# Antibody Fv variants against D-ribose pyranase

Target, bacterial D-ribose pyranase: MKKTTLLNQALSEVVAGMGHGDLLVIGDYGLPCPKGVRRIDLALRPGIPAFLDVVETILAELQVEAAVVARETAERNPAVQEGLTRLLGGVPVTTVSHEELKEISARAVALVRTGECTPYANVILRAGVTF

Starting Fv, with VH and VL each numbered sequentially: VH: EVQLVQSGAEVKKPGESLKISCKGSGYNLVLRTTGWVRQMPGKGLEWMGIILPFFDYIRYSPSFQGQVTISADKSITTAYLQWSSLKASDTAMYYCARVVATETSDYYDLWGQGTLVTVSS VL: DIVMTQTPLSSPVTLGQPASISCRSSQSLVSEKGYNQLSWLQQRPGQPPRLLIYEASKRFSGVPDRFSGSGAGTDFTLKISRVEAEDVGVYYCMQEEEYPWTFGGGTKVEIK

Computed backbone of the complex, before any changes:
Amino acid sequence: MKKTTLLNQALSEVVAGMGHGDLLVIGDYGLPCPKGVRRIDLALRPGIPAFLDVVETILAELQVEAAVVARETAERNPAVQEGLTRLLGGVPVTTVSHEELKEISARAVALVRTGECTPYANVILRAGVTF
Amino acid sequence: EVQLVQSGAEVKKPGESLKISCKGSGYNLVLRTTGWVRQMPGKGLEWMGIILPFFDYIRYSPSFQGQVTISADKSITTAYLQWSSLKASDTAMYYCARVVATETSDYYDLWGQGTLVTVSS
Amino acid sequence: DIVMTQTPLSSPVTLGQPASISCRSSQSLVSEKGYNQLSWLQQRPGQPPRLLIYEASKRFSGVPDRFSGSGAGTDFTLKISRVEAEDVGVYYCMQEEEYPWTFGGGTKVEIK
Repeated sequence: MKKTTLLNQALSEVVAGMGHGDLLVIGDYGLPCPKGVRRIDLALRPGIPAFLDVVETILAELQVEAAVVARETAERNPAVQEGLTRLLGGVPVTTVSHEELKEISARAVALVRTGECTPYANVILRAGVTF
Repeated sequence: EVQLVQSGAEVKKPGESLKISCKGSGYNLVLRTTGWVRQMPGKGLEWMGIILPFFDYIRYSPSFQGQVTISADKSITTAYLQWSSLKASDTAMYYCARVVATETSDYYDLWGQGTLVTVSS
Repeated sequence: DIVMTQTPLSSPVTLGQPASISCRSSQSLVSEKGYNQLSWLQQRPGQPPRLLIYEASKRFSGVPDRFSGSGAGTDFTLKISRVEAEDVGVYYCMQEEEYPWTFGGGTKVEIK
């Protein structure tokens, strides 16, 4: 197996176990984790790990067919929005309200909490098929 | 005003198909989880399943798996409950309801008015 | 499937007197985070259900304070401190801990 940038055991297990259409949430430090959703807490200290670094690392291991972001991200955290757009490339992205993003996240297999302390740094990823 | 509006009462014969609807008004049903609940005449409530239309996430009660189809039309923010071949035992009131999912709980906060389905020869 | 058992089946009550409805689950309704996944619904005659209590004890917005929920684990109670004419109907408990979500059999509250 090629060496991977994803070293975290719990996150590696979740990504490897995700099937087509499964949802993974990656969020800032303050994003609430819905009932019944596994939280994978990566937060070490304020800002570490950064949201976009975690997203980039996961996208190297997970085939993604669709993503959801909050419209508040572009409005209140344009640097994160720009980074997400770059990392997602041609992946279809739907924009919803932050409250709607939280409602959808209740159906995810897991929620990854980062150390990101800037607001609205959240994304929902839908696993696709490899090819 | 936020509400769920269901299609009108239906009188059908065994073997006919039927599709009943639940339309979200004042909010985007496509981005929320909606459930279906059956109430047979004079009986209690039975959970049939849920749908989150945006991702086509559907979960059926084992008792209803294969008996009905839960679906949605995203363009008109409408959820559906559908039978390919009705039976007399399908005679019941059918409700749709909206799920609230929080950090600590799930619950139904909004209910449709119900659709009465009568199946008789 | 989690079986929900309600008692009594019928509760005739004099206006202004209390009513108490019991709900028992076949297994714990305590979530991984420690919260009780139980709701109480009211269905007035000819009407759809409406939410009264969620998370065992939290009163939903607009619900009168004469309704209260208590209990934990497998045993839950809905109390109406002073029954009013508008409280006539069938009351259901419902669990949201695991799929399929399930209801109690209902308790009819009526004025005697």

All structures and binding outcomes here were computed predictions, not measurements.

## Around target Lys35

With VH Asp106 mutated to Asn, predicted binding weakened sharply. In the starting design, this CDR-H3 aspartate lay against target Lys35 and formed salt bridges with both Lys35 and Arg107. The asparagine candidate could not be placed reliably on the target. Asparagine is close to aspartate in size but neutral, so the missing negative charge was the likely cause. The starting design remained the current lead.

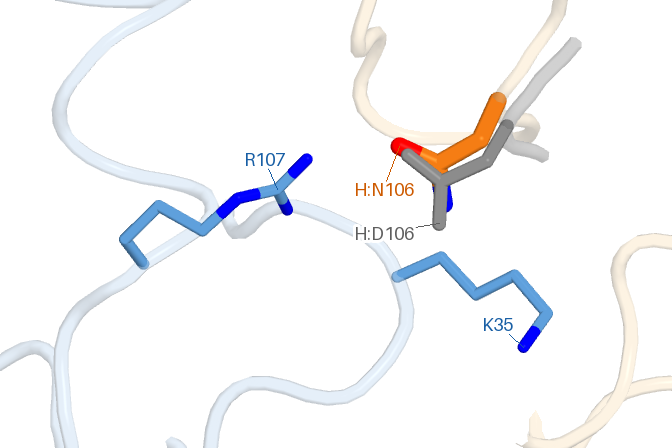
VH Asp106 to Asn beside target Lys35 and Arg107, with the old side chain in gray, the new one in orange and target residues in blue. Each close-up shows one of several predicted models, with close polar atoms joined by dashes; the text counts only contacts that most of the models share.

For VL Ser31 to Lys, predicted affinity was compromised. The CDR-L1 serine had rested against target Lys35, and the mutant gave no dependable binding geometry. A longer, positive side chain next to a target lysine may have brought crowding or repulsion. Serine was kept.

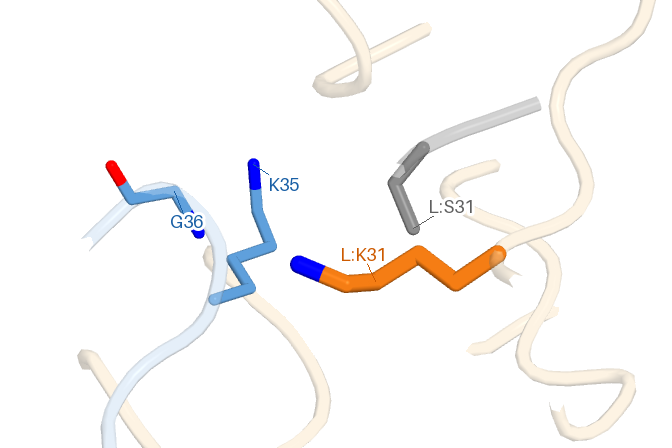
VL Ser31 to Lys, with target Lys35 and Gly36.

## The helix face at target Glu103

Judged against the current lead, the VH Val100 to Lys candidate had a firmer predicted hold on the target. Valine at this CDR-H3 position only grazed target Glu103, whereas lysine had the reach and charge to form a salt bridge with it. That pairing apparently outweighed the loss of a backbone hydrogen bond from VH Phe55 to target Arg126. This candidate became the current lead.

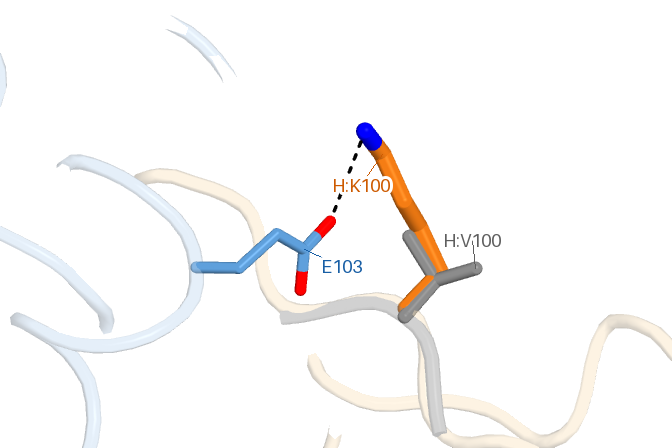
VH Val100 to Lys, with target Glu103.

When VH Arg32 was changed to Asn, modelled binding fell steeply. The CDR-H1 arginine had lain along target Glu103 and formed a salt bridge with it; with asparagine, the complex was too uncertain to read contacts from. A short, neutral amide probably could not replace that pairing, even with VH Lys100 available to the same glutamate. The mutation was dropped.

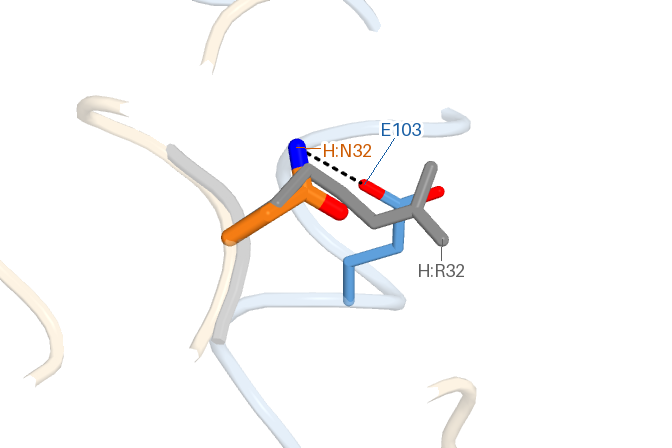
VH Arg32 to Asn, with target Glu103.

## The CDR-L3 edge

For VL Glu97 to Tyr, computed affinity was severely compromised. The glutamate had made only marginal contact with target Lys35, yet the tyrosine candidate had no trustworthy placement. So light a contact did not explain the size of the loss, although removing a negative charge near the lysine or adding a bulky ring could have contributed. Glutamate stayed.

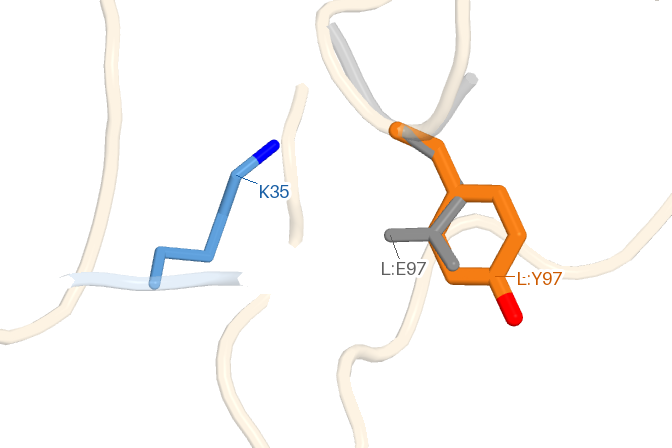
VL Glu97 to Tyr, laid onto the earlier design's pose, with target Lys35.

## CDR-H2 against target Ile104 and Arg107

Compared with the current lead, VH Leu52 to Trp gave a far looser predicted hold. Leucine had nestled against target Ile104 and Arg107, and no convincing complex emerged with tryptophan. The large indole may not have fitted the space beside this helix, and it was not carried forward.

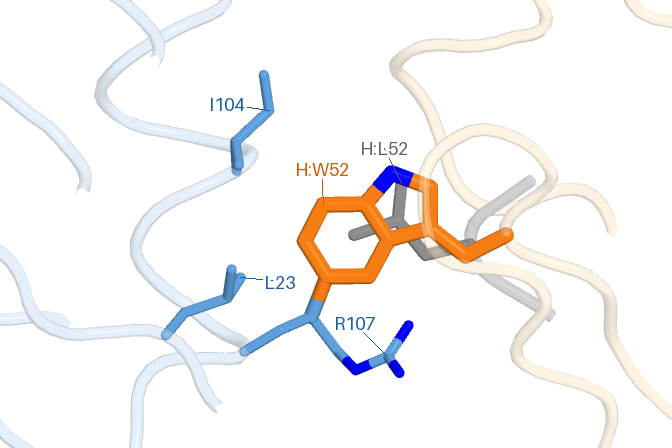
VH Leu52 to Trp, with target Leu23, Ile104 and Arg107.

With VH Leu52 mutated to Val, predicted binding also weakened greatly, and the bound arrangement was again uncertain. Valine is hydrophobic, but it is shorter and branches nearer the backbone, so it may have fallen short of target Ile104 and Arg107. Together with tryptophan, this suggested that shape mattered here as well as hydrophobicity. Leucine was retained.

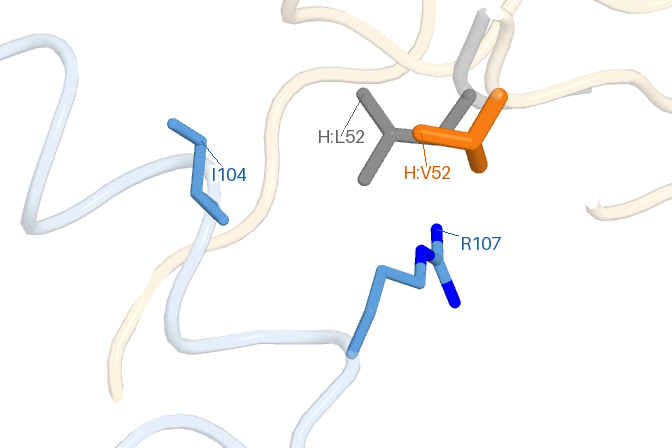
VH Leu52 to Val, with target Ile104 and Arg107.

## The VH loops across the hydrophobic patch and its charged rim

For VH Leu31 to Tyr, predicted affinity improved. Both side chains at this CDR-H1 position sat against target Val96, Glu100 and Ile104, so the broader aromatic ring may simply have covered the same surface more fully. Elsewhere, VH Phe55 regained its backbone hydrogen bond to target Arg126, while VH Thr33 lost its hydrogen bond to target Arg107. The current lead now carried VH Tyr31 and Lys100.

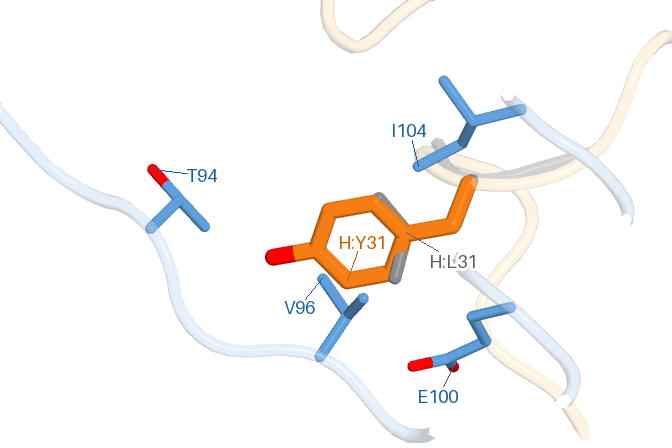
VH Leu31 to Tyr, with target Thr94, Val96, Glu100 and Ile104.

Against that lead, the VH Asp106 to Ala candidate was predicted to hold the target much more loosely. In the lead's model, the aspartate only brushed target Lys35 and Arg107; alanine brushed Lys35 alone, and VH Thr33 gained packing and a hydrogen bond with target Arg107. These contacts did not account for the drop. Since asparagine had also fared badly, a negative charge between the two basic residues seemed to matter even without a close salt bridge. Alanine was set aside.

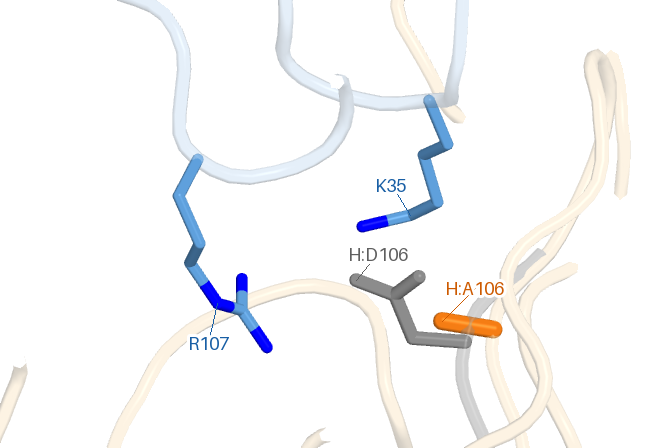
VH Asp106 to Ala, with target Lys35 and Arg107.

With VH Phe55 changed to Glu, computed binding weakened. The CDR-H2 phenylalanine had packed against target Leu23, Val68, Ile104 and Arg126, and its backbone hydrogen-bonded to Arg126. Glutamate lay against only target Leu23 and Arg107. Neighbouring VH Phe54 left target Thr94 and took up contacts with Leu23 and Ile104, along with the backbone bond to Arg126. Meanwhile, VH Leu52 lost target Ile104, and VL Tyr99 lost a hydrogen bond to target Arg107. A carboxylate probably suited this largely nonpolar patch poorly, with the adjacent ring compensating only in part. The lead kept phenylalanine.

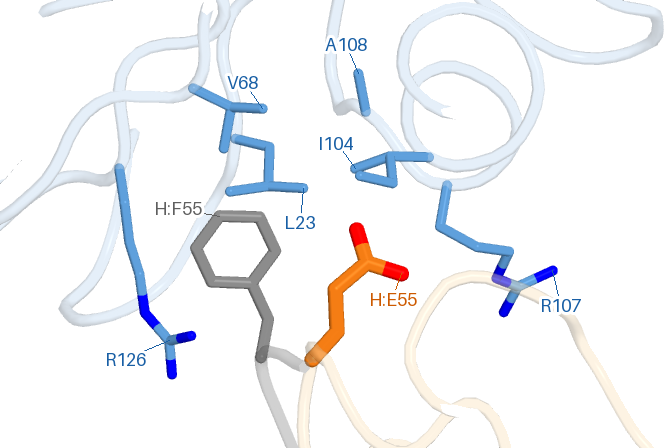
VH Phe55 to Glu, with target Leu23, Val68, Ile104, Arg107, Ala108 and Arg126.

For VH Tyr31 to Asn, expected affinity was reduced. Asparagine still met target Glu100 and Ile104 and added a hydrogen bond to Glu100, but it no longer reached Val96. VH Phe54 also gained contact with target Ile104. The new interactions seemed not to repay the loss of the ring's broad nonpolar surface, and tyrosine stayed.

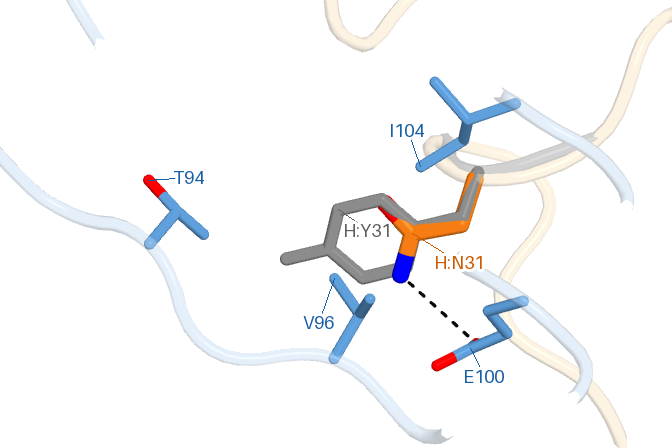
VH Tyr31 to Asn, with target Thr94, Val96, Glu100 and Ile104.

Relative to the current lead, VH Glu103 to Val had a far looser modelled grip. At this CDR-H3 position, valine preserved both the packing against target Pro32 and the main-chain hydrogen bond with target Lys35, but it could not replace the glutamate's salt bridge to target Arg39. VH Phe55 also lost its backbone bond to target Arg126, while VH Thr33 recovered its bond to target Arg107. Loss of an acid beside this basic stretch of the target was a plausible cause. The mutation was discarded.

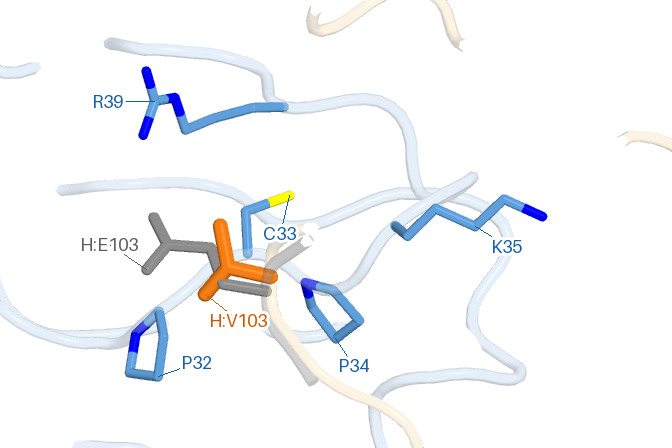
VH Glu103 to Val, with target Pro32, Cys33, Pro34, Lys35 and Arg39.

With VH Asn28 mutated to Thr, predicted binding held roughly steady. Either residue at this CDR-H1 position merely skimmed target Glu100, and an added contact between VH Tyr31 and target Thr94 brought no clear benefit. This was consistent with a peripheral site that tolerated an exchange of small polar residues. The current lead was unchanged.

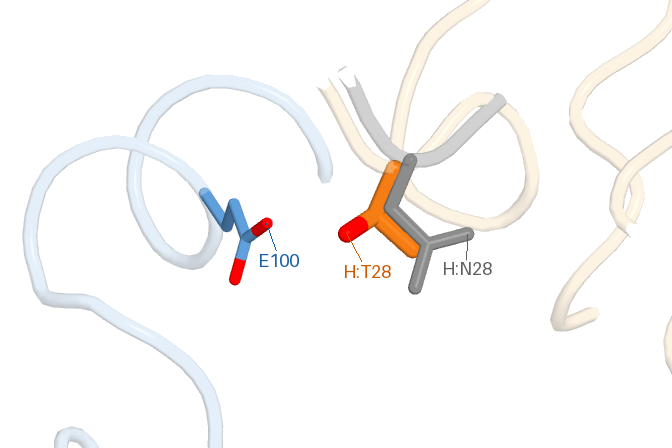
VH Asn28 to Thr, with target Glu100.

## Along the helix from target Glu103 to Arg107

For VH Leu52 to Asn, predicted affinity was heavily compromised. No reliable complex was obtained, so any replacement for leucine's contacts with target Ile104 and Arg107 could not be assessed. Asparagine roughly resembles leucine in outline but is polar. Taken with tryptophan and valine, this implied that the site favored both leucine's shape and its nonpolar character. Leucine again remained.

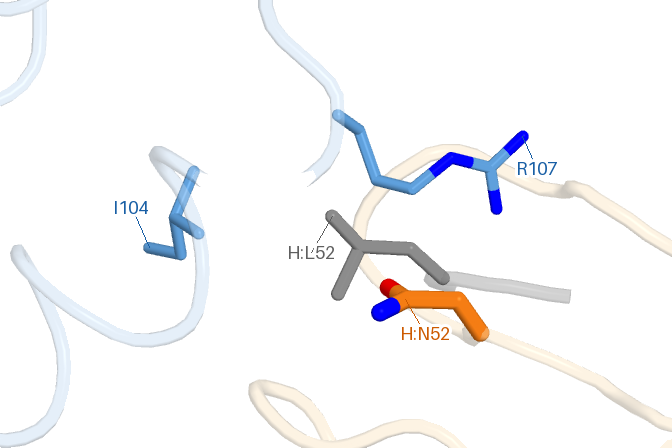
VH Leu52 to Asn, with target Ile104 and Arg107.

Judged against the current lead, the VH Asp106 to Glu candidate held the target more firmly in the prediction. Where aspartate had only just reached target Lys35 and Arg107, glutamate formed a salt bridge with Arg107. VH Thr33 regained its hydrogen bond to that arginine, and VL Glu97 gained a salt bridge with target Lys35. Unlike asparagine and alanine, glutamate preserved the charge, and its extra methylene probably brought the carboxylate within better reach. This candidate became the current lead.

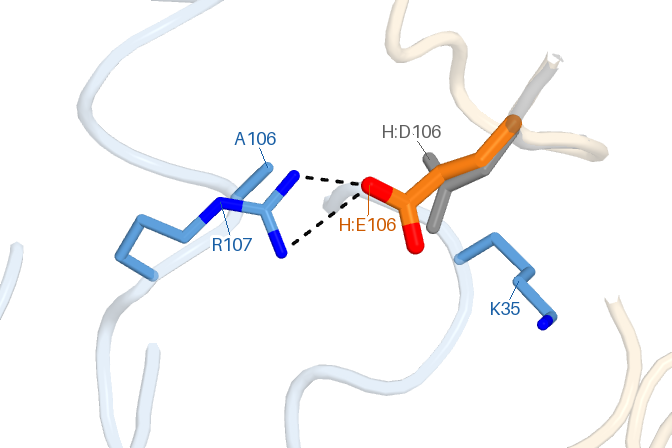
VH Asp106 to Glu, with target Lys35, Ala106 and Arg107.

When VH Arg32 was mutated to Gly, predicted binding weakened drastically. Arginine's packing and salt bridge with target Glu103 disappeared, and glycine made no consistent contact. The backbone hydrogen bond from VH Ala101 to target Glu103 was lost too, as was the salt bridge between VL Glu97 and target Lys35. As with asparagine, removing the long, positive side chain was the likely cause, and glycine may also have loosened the loop. Arginine was kept.

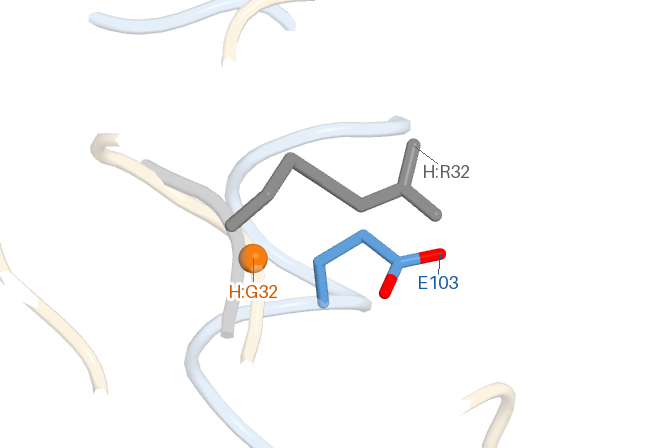
VH Arg32 to Gly, with target Glu103.

## The whole interface

The best design overall combined VH Leu31 to Tyr, VH Val100 to Lys and VH Asp106 to Glu. Its predicted binding was far better than that of the starting design, and its interface was modelled with confidence.

Best design: VH: EVQLVQSGAEVKKPGESLKISCKGSGYNLVYRTTGWVRQMPGKGLEWMGIILPFFDYIRYSPSFQGQVTISADKSITTAYLQWSSLKASDTAMYYCARVKATETSEYYDLWGQGTLVTVSS VL: DIVMTQTPLSSPVTLGQPASISCRSSQSLVSEKGYNQLSWLQQRPGQPPRLLIYEASKRFSGVPDRFSGSGAGTDFTLKISRVEAEDVGVYYCMQEEEYPWTFGGGTKVEIK

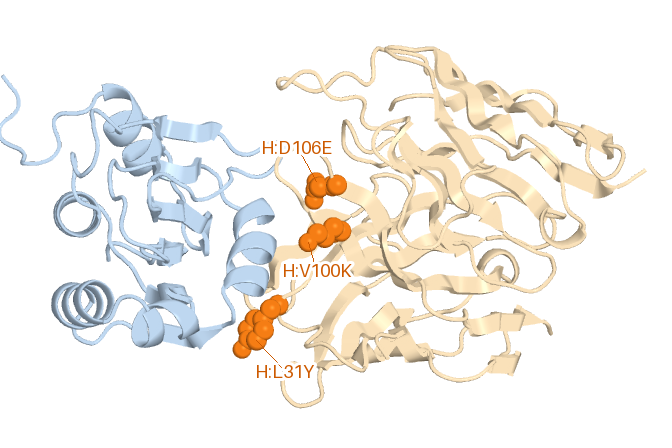
The whole final complex, with the target in pale blue, the binder in pale orange and the side chains that differ from the start as orange spheres.

The predictions favored charges that matched the target and had enough reach to pair with it. Target Glu103 was best met by long, positive side chains, VH Arg32 and Lys100. The basic region of target Lys35, Arg39 and Arg107 favored acids at VH 103, VH 106 and VL 97, with glutamate preferred over aspartate at VH 106.

The nonpolar surface formed by target Leu23, Val68, Val96 and Ile104 favored aromatic rings at VH 31 and VH 55, supported by VH Phe54, and leucine in particular at VH 52. Backbone hydrogen bonds from CDR-H3 to target Lys35 and Glu103 accompanied these side-chain contacts, while peripheral VH 28 accepted either asparagine or threonine.

The predictions argued against neutralizing the binder's acids, replacing VH Arg32 with a small neutral residue, or placing lysine at VL 31 beside target Lys35. They also disfavored a larger, smaller or polar substitute for VH Leu52, and trading the rings at VH 31 and VH 55 for smaller polar or charged side chains.